Researcher: What surface does the binder cover on this target, an SH3 domain-containing protein from Betaproteobacteria?

Modeller: Mostly strands and some adjoining loops, with a mix of hydrophobic, small polar and acidic side chains. All the structures and binding effects we discuss are computed, not measured.

Researcher: The target sequence is: MIVSIDFSLFSSPTKAYGNVTGDICIDGSVQVGDDVRILQPEEGDWFTGSLKVISISKIPGDSKLLIGLQDVVTRTPEDAARLCFRFKREIGWFCDVYD

The starting binder, a nanobody, is: QVQLVESGGGLVQAGGSLRLSCAASGRTDDAYAFGWFRQAQGKEREFVATIRVRFGGPYYTNSVKGRFTISRDDATNTVYLQMNSLKPEDTAIYYCAALEYFPGRRLTSANDYDYWGQGTQVTVSS

In silico complex, binder last:
């Protein structure tokens, strides 16, 4: 089934970098606590490519579910920017980068 | 479908503090995020702070970081803006806004917010 996803991207544990949204196809049902693979991990990567489902809600006026995923915390703004680029280019997701 | 009413504005001296409140009513379950925006005389409405309802930390425009805090009380459907160390350049009409989820919406863009309060005046004298 097609679902919408949403999570935050941090450039440090306390500094928000942006918000990531997009659609993904999931086989079967989804539950809070499930892992969702969103990117293929690269060798030696600090990011595993999977995020846990932390919330499931309805989108008003839409049949798709909104799946809140675990936030991604990078160590630097440069790493956050690199991930946003991959989300946009490899998957076509929207990255709302904060100022 | 979501009604927003701001309160707590007023006149304060530089260095002072105010707490703004935004009471949300109606179909508040439709709100994905809340934001505070401000408009100084003769200027465009600008982003101040945003908070998502379900998760994620708040985000602030650079000029207010460390001085302003956005928070939300789920039990009362109220969003707050605690403003400390106020400066004359913080003088503006402050607006509360709410945004429904839609792919590609920006939390920091006033044009993407669906519901708006009437505004409350904050005046900071030197």
């Amino acid at each position: 089934m097609i679902v919408s996803i949403d999570f935050s991207l941090f450039s440090s544990p306390t500094k928000a970098y942006g918000n990531v949204t997009g659609d993904i196809c999931i086989d079967g049902s989804v539950q809070v606590g499930d892992d969702v693979r969103i990117l293929q991990p690269e060798e030696g990567d600090w990011f595993t490519g999977s995020l846990k489902v932390i919330s499931i809600s309805k989108i008003p006026g839409d049949s798709k579910l909104l799946i809140g995923l675990q936030d991604v915390v990078t160590r630097t703004p440069e790493d956050a920017a690199r991930l946003c680029f991959r989300f946009k280019r490899e998957i076509g997701w929207f990255c709302d980068v904060y100022d | 479908q979501v009604q927003l009413v701001e309160s707590g504005g007023g006149l304060v001296q530089a260095g002072g503090s105010l707490r703004l409140s935004c009471a949300a009513s109606g179909r508040t379950d439709d709100a994905y995020a809340f934001g505070w925006f401000r408009q100084a005389q003769g200027k465009e409405r600008e982003f101040v702070a945003t908070i998502r309802v379900r998760f994620g930390g708040p985000y602030y425009t650079n000029s207010v970081k460390g001085r302003f805090t956005i928070s939300r009380d789920d039990a009362t459907n109220t969003v707050y803006l605690q403003m400390n160390s106020l400066k004359p350049e913080d003088t503006a009409i402050y607006y509360c806004a709410a945004l429904e989820y839609f792919p590609g919406r920006r939390l920091t863009s006033a044009n993407d917010y669906d519901y708006w309060g009437q505004g409350t005046q904050v005046t900071v004298s030197s």

Numbering runs sequentially along each chain. The first candidate changes the binder's Tyr32 to Ala, in CDR1. What does the tyrosine touch, and is this a better binder?

Modeller: The starting design has no reliable docking position, so I can't assign it contacts. The candidate is predicted to be a poorer binder, and it doesn't settle either.

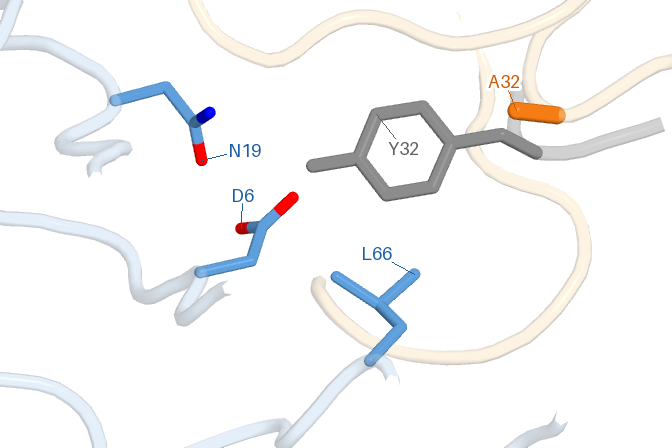
Tyr32 to Ala, with the old side chain gray, the new one orange, and target Asp6, Asn19 and Leu66 blue. Only one of the repeated predictions is pictured each time, with dashes for its possible hydrogen bonds; the text follows the consensus of the predictions, so the two can differ.

Researcher: Does Tyr101 to Lys, in the binder's CDR3, strengthen binding?

Modeller: Predicted binding gets weaker. A flexible cation replaces an aromatic ring, but neither has dependable contacts to explain the loss.

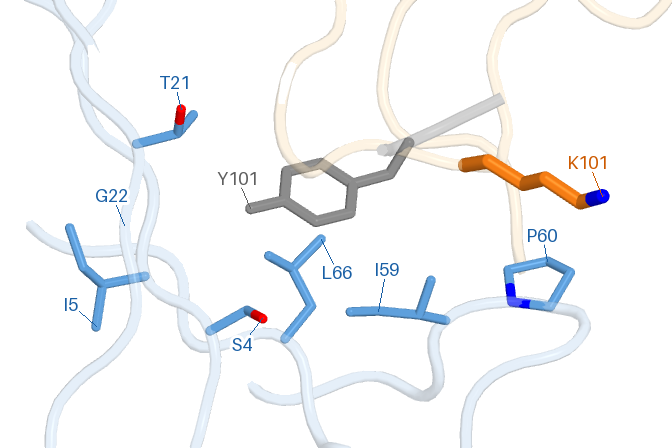
Tyr101 to Lys, with target Ser4, Thr21, Ile59 and Leu66.

Researcher: What does Arg52 to Leu, in CDR2, do to affinity?

Modeller: It reduces predicted affinity. The charge may matter, though the binder's placement remains uncertain.

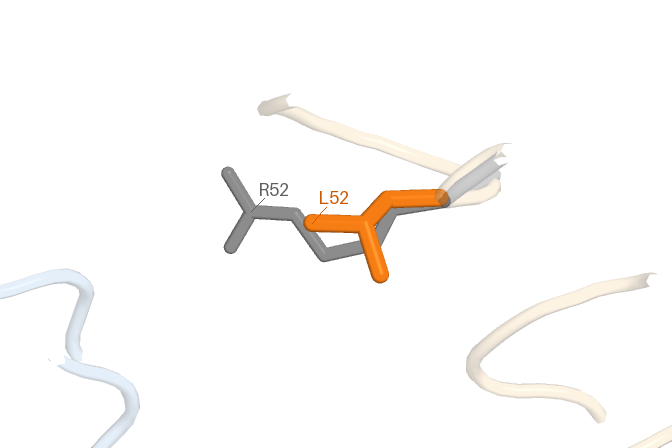
Arg52 to Leu, with the old binder laid onto the new pose and no target residue close enough to draw.

Researcher: Is the Arg106 to Ile version, in CDR3, a better binder?

Modeller: It's predicted to be poorer. Again a charge gives way to a hydrocarbon, with no trustworthy contacts to interpret.

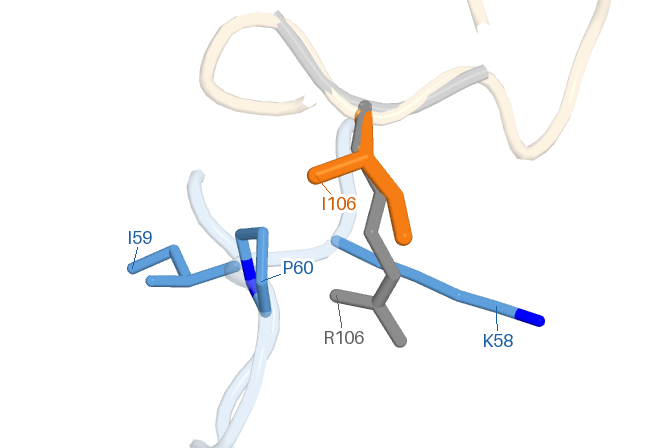
Arg106 to Ile, with the old binder laid onto the new pose, beside target Lys58, Ile59 and Pro60.

Researcher: Does Thr108 to Pro, in the same loop, strengthen binding?

Modeller: Modelled binding weakens. Proline restricts the backbone, but without a settled complex I can't say that is the cause.

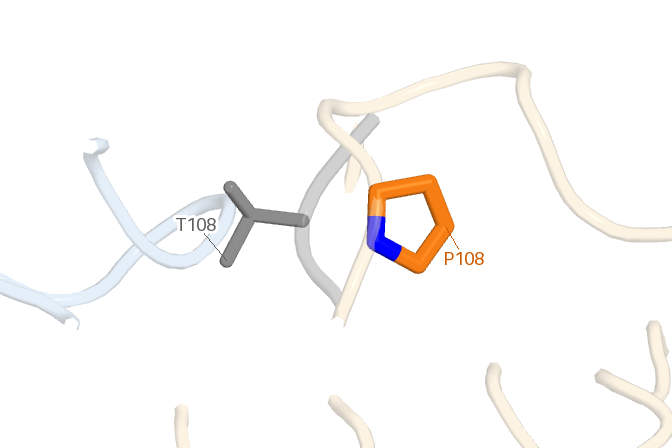
Thr108 to Pro, with the old binder laid onto the new pose and no target residue within drawing range.

Researcher: How does Tyr101 to Asn affect affinity?

Modeller: Predicted affinity falls, and docking stays unresolved. As with lysine, the missing ring may be responsible.

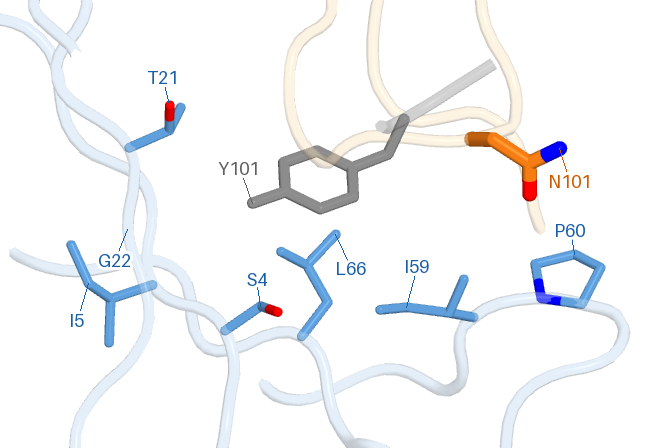
Tyr101 to Asn, with target Ser4, Thr21, Ile59 and Leu66.

Researcher: Do Tyr32 to Asn and Arg52 to Ile together make a better binder?

Modeller: A poorer one, by prediction. It has no stable placement, and I can't separate the edits. The starting design is still the baseline.

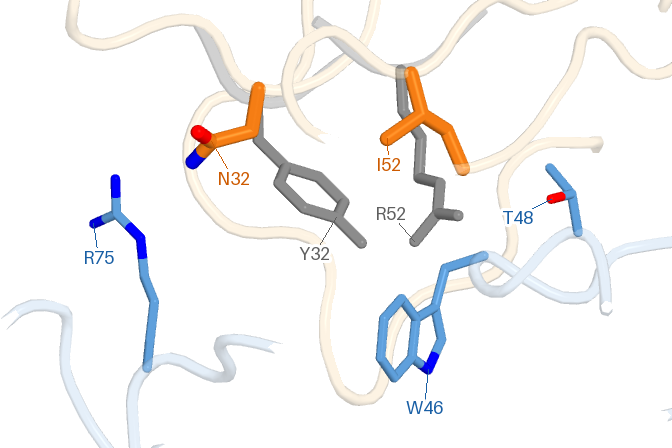
Arg52 to Ile and Tyr32 to Asn, with the old binder laid onto the new pose, beside target Trp46, Thr48 and Arg75.

Researcher: Does Phe55 to Tyr, in CDR2, strengthen binding?

Modeller: Yes, predicted binding strengthens, and this becomes the baseline. The binder now docks convincingly, with Tyr55 against target Asp6, Ile54 and Gly68. The added hydroxyl may suit a partly polar patch, but no hydrogen bond appears to explain the gain.

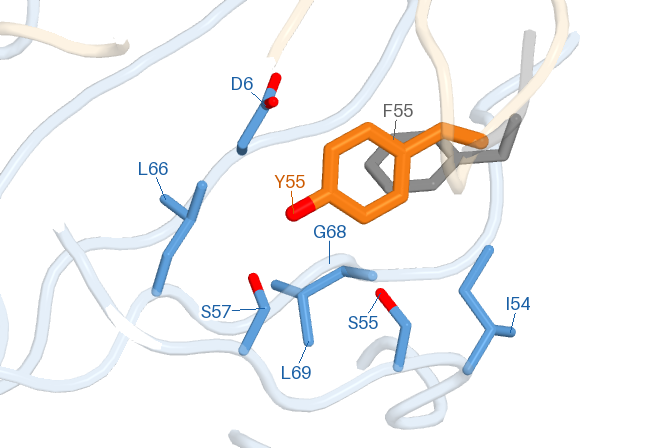
Phe55 to Tyr, with target Asp6, Ile54 and Gly68.

Researcher: In that baseline, binder Arg106 lies against target Phe94 and Asp96, forming a salt bridge with the aspartate. What does Arg106 to Ser do to affinity?

Modeller: It reduces predicted affinity sharply, and the defined pose is lost. Serine probably lacks the reach and charge needed here; isoleucine lacks them too.

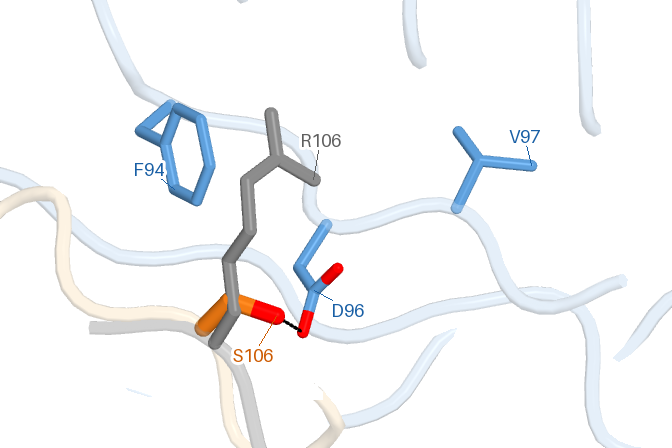
Arg106 to Ser, with target Phe94, Asp96 and Val97.

Researcher: Binder Tyr32 hydrogen-bonds to target Asp6 and rests on it and Leu66, while Thr108 grazes target Asp96 and Tyr98. Is Tyr32 to Arg with Thr108 to Glu a better binder?

Modeller: It's predicted to be far poorer, with no dependable docking. Losing the ring could hurt, as could placing an acid near Asp96.

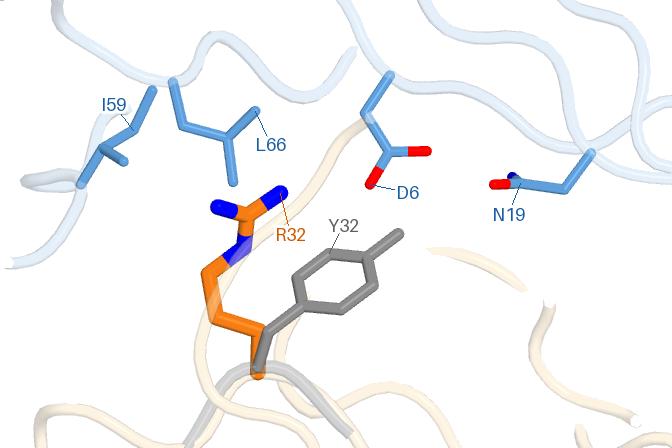
Tyr32 to Arg, with the variant laid onto the earlier pose, beside target Asp6, Asn19, Ile59 and Leu66.

Researcher: Does Thr108 to Val alone, at that same light contact, strengthen binding?

Modeller: Computed binding gets much weaker, and the placement becomes uncertain. Valine has threonine's shape, so the hydroxyl may matter, but such slight contacts don't explain the drop.

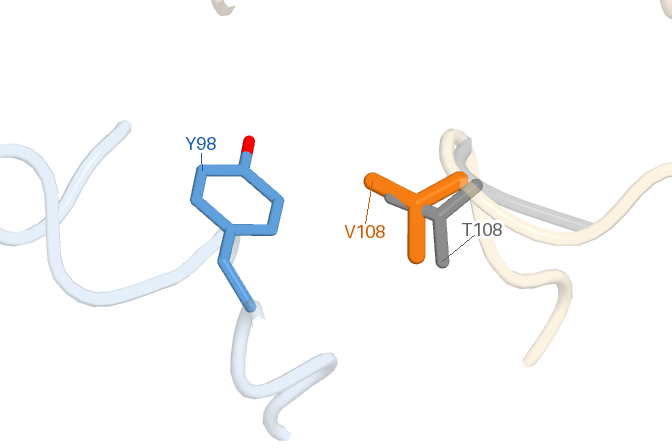
Thr108 to Val, with target Tyr98.

Researcher: Gly104, in CDR3, just brushes target Thr21 and Phe94. What does Gly104 to Arg do to affinity?

Modeller: It lowers predicted affinity and unsettles the complex. The loop may need glycine's flexibility, or lack room for a side chain.

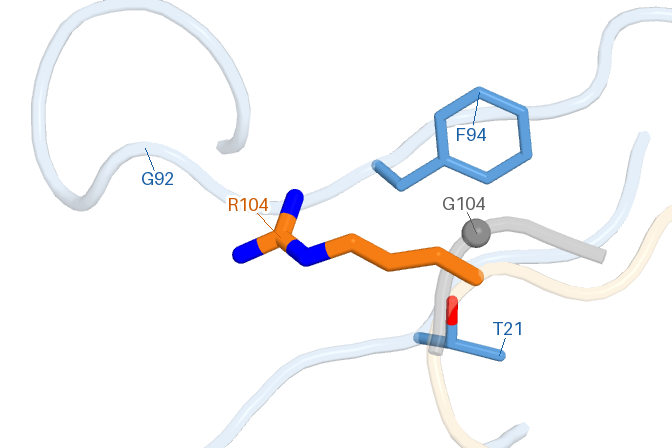
Gly104 to Arg, with target Thr21, Gly92 and Phe94.

Researcher: Binder Arg105 makes glancing contact with target Phe94 and Asp96. Is Arg105 to Tyr a better binder?

Modeller: No, the prediction is a poorer binder with no clear pose. Positive charge near Asp96 may help even without a salt bridge.

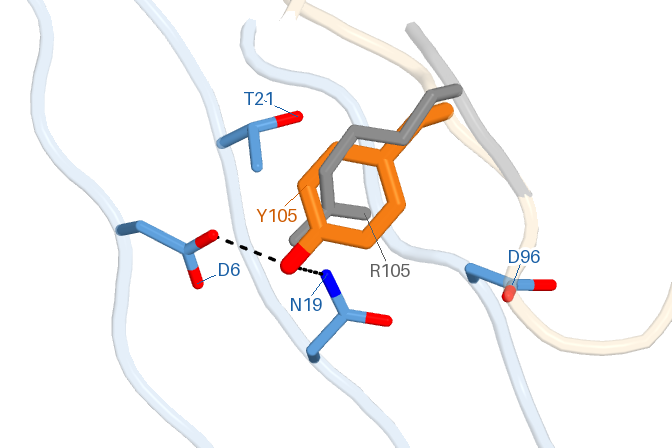
Arg105 to Tyr, with target Asp6, Asn19, Thr21 and Asp96.

Researcher: Arg54, in CDR2, skims target Ser55 and Ser57, and binder Tyr101 sits against target Ser4, Thr21, Ile59 and Leu66. Does Arg54 to His with Tyr101 to Asn strengthen binding?

Modeller: Predicted binding gets far weaker, and docking is unreliable. Asparagine, already unfavorable alone in the starting design, probably covers that partly hydrophobic patch poorly. Histidine's share is unknown.

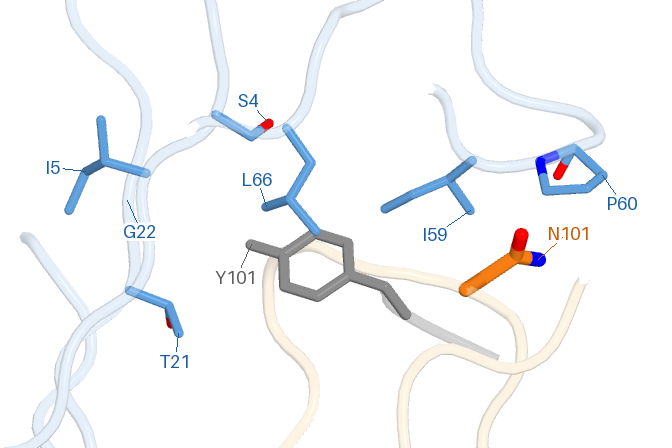
Tyr101 to Asn, with target Ser4, Thr21, Ile59 and Leu66.

Researcher: Binder Leu107, in CDR3, has a backbone hydrogen bond to target Asp96. What does Leu107 to Glu do to affinity, combined with Arg54 to Lys beside those serines?

Modeller: Modelled affinity drops steeply, and no firm pose remains. Glutamate might repel Asp96, though neither edit is isolated.

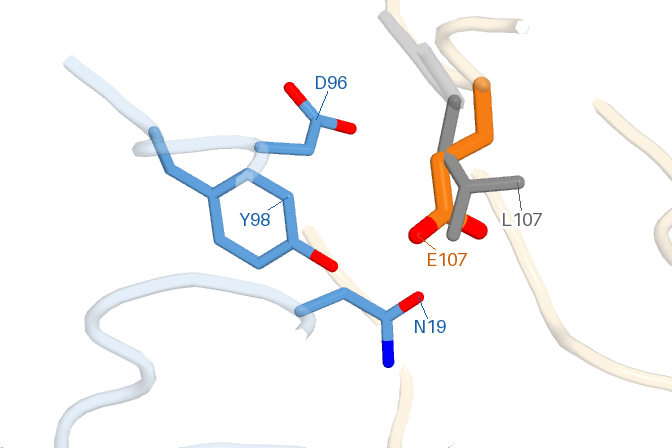
Leu107 to Glu, with the variant laid onto the earlier pose, beside target Asn19, Asp96 and Tyr98.

Researcher: Tyr59, in CDR2, leans on target Tyr98 and hydrogen-bonds to the backbone of Asp99. Is Tyr59 to Glu, with Tyr101 to Arg on the Ile59 and Leu66 patch, a better binder?

Modeller: It's expected to be much poorer, and its placement is unresolved. Both edits trade a packed ring for a charge, so either could be responsible.

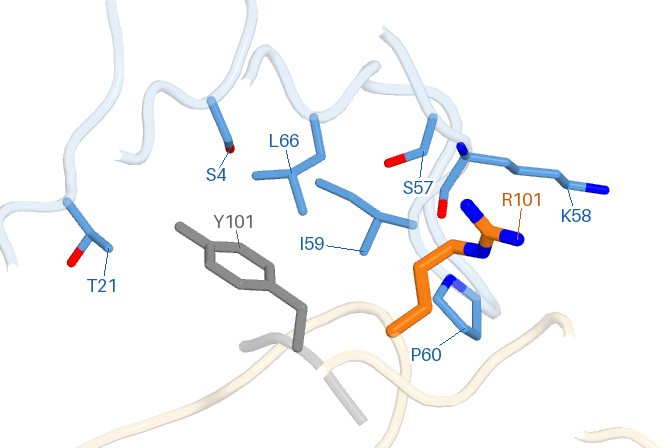
Tyr101 to Arg, with the variant laid onto the earlier pose, beside target Ser4, Thr21, Ile59 and Leu66.

Researcher: Binder Arg52 forms salt bridges with target Asp6 and Asp71 and hydrogen-bonds to Ser8. Does Arg52 to Lys strengthen binding?

Modeller: Yes, predicted binding strengthens greatly, making this the baseline. Lys52 keeps the Asp6 and Ser8 interactions, gives up Asp71 and adds a hydrogen bond to target Asn19. Its compact charged tip may fit this polar cluster better, whereas leucine and isoleucine can't make such bonds.

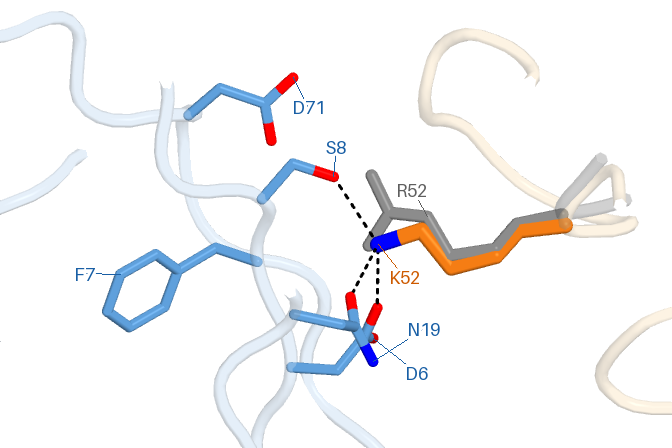
Arg52 to Lys, with target Asp6, Ser8, Asn19 and Asp71.

Researcher: Gly57, in CDR2, has no consistent target contact. Binder Tyr101 covers its usual patch and here hydrogen-bonds to the backbone of target Ile5 and Gly22. What do Gly57 to Arg and Tyr101 to Phe do to affinity?

Modeller: They raise predicted affinity, and both join the baseline. Arg57 lies against target Phe10 and forms a salt bridge with Asp71, the acid that position 52 released. Phe101 keeps the packing without the hydrogen bonds, suggesting the ring matters more than the hydroxyl. I can't credit either edit alone.

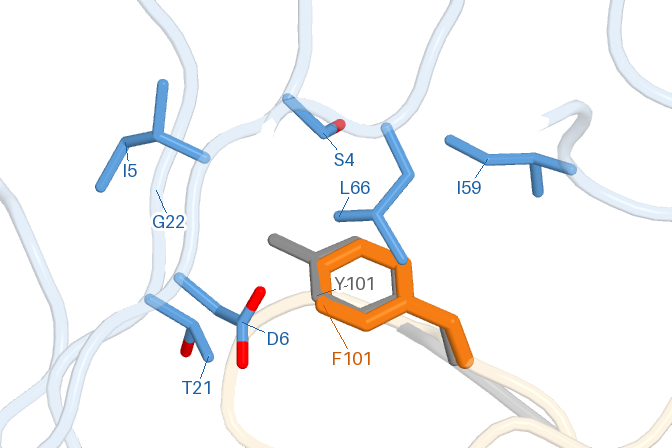
Tyr101 to Phe, with target Ser4, Ile5, Thr21, Gly22, Ile59 and Leu66.

Researcher: Starting from those contacts, is Arg57 to Lys with Phe101 to Leu a better binder?

Modeller: It's predicted to be far poorer, and the binder shifts. Lys57 retains Phe10 but loses the salt bridge, while Leu101 leaves its patch for target Asp6. Binder Tyr32 loses Asp6, Asp30 moves from target Pro60 to Ser55, and Arg54 gains target Ile54 and the Asp6 backbone. Either edit may have loosened an anchor.

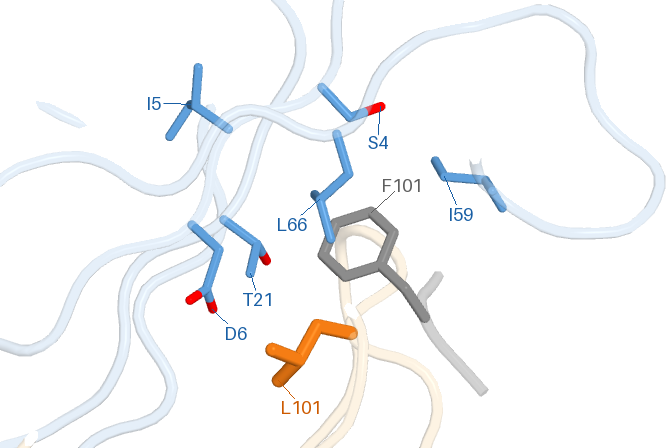
Phe101 to Leu, with target Ser4, Asp6, Thr21, Ile59 and Leu66.

Researcher: Which design is best overall?

Modeller: The one carrying Phe55 to Tyr, Arg52 to Lys, Gly57 to Arg and Tyr101 to Phe. It has a well-defined interface and is predicted to bind far better than the starting design. Its sequence is: QVQLVESGGGLVQAGGSLRLSCAASGRTDDAYAFGWFRQAQGKEREFVATIKVRYGRPYYTNSVKGRFTISRDDATNTVYLQMNSLKPEDTAIYYCAALEFFPGRRLTSANDYDYWGQGTQVTVSS

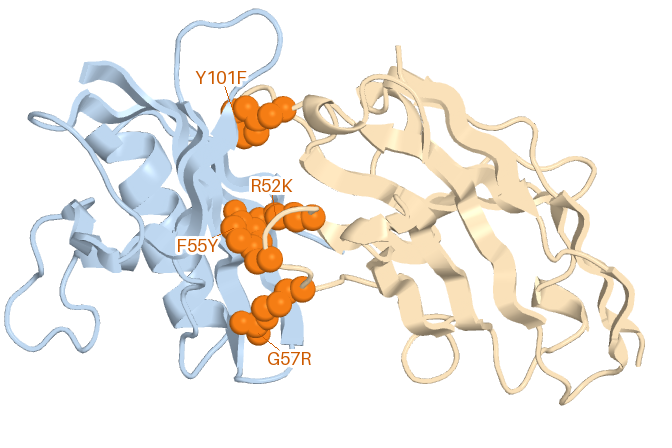
The final complex, with the target pale blue, the binder pale orange and side chains that differ from the start as orange spheres.

Researcher: So what does this target want from a binder?

Modeller: The predictions favor positive side chains facing its aspartates: Lys52 at target Asp6, Ser8 and Asn19, and Arg106 by Asp96, although that contact ends as packing without a salt bridge. Arg57 at target Asp71 and Phe10 fits the pattern, though it only appears alongside another edit.

They also favor aromatic rings on the binder: Phe101 over target Ile59 and Leu66, Tyr55 on Ile54, Tyr32 at Asp6 and Leu66, and, less certainly, Tyr59 on Tyr98. In CDR3, they favor keeping Gly104, whose backbone bonds to target Thr21, along with Arg105, Thr108 and probably Leu107.

They disfavor replacing those rings with small or charged residues and removing the positive charges. Adding acids near target Asp96 also looks unfavorable, though that evidence comes only from paired edits.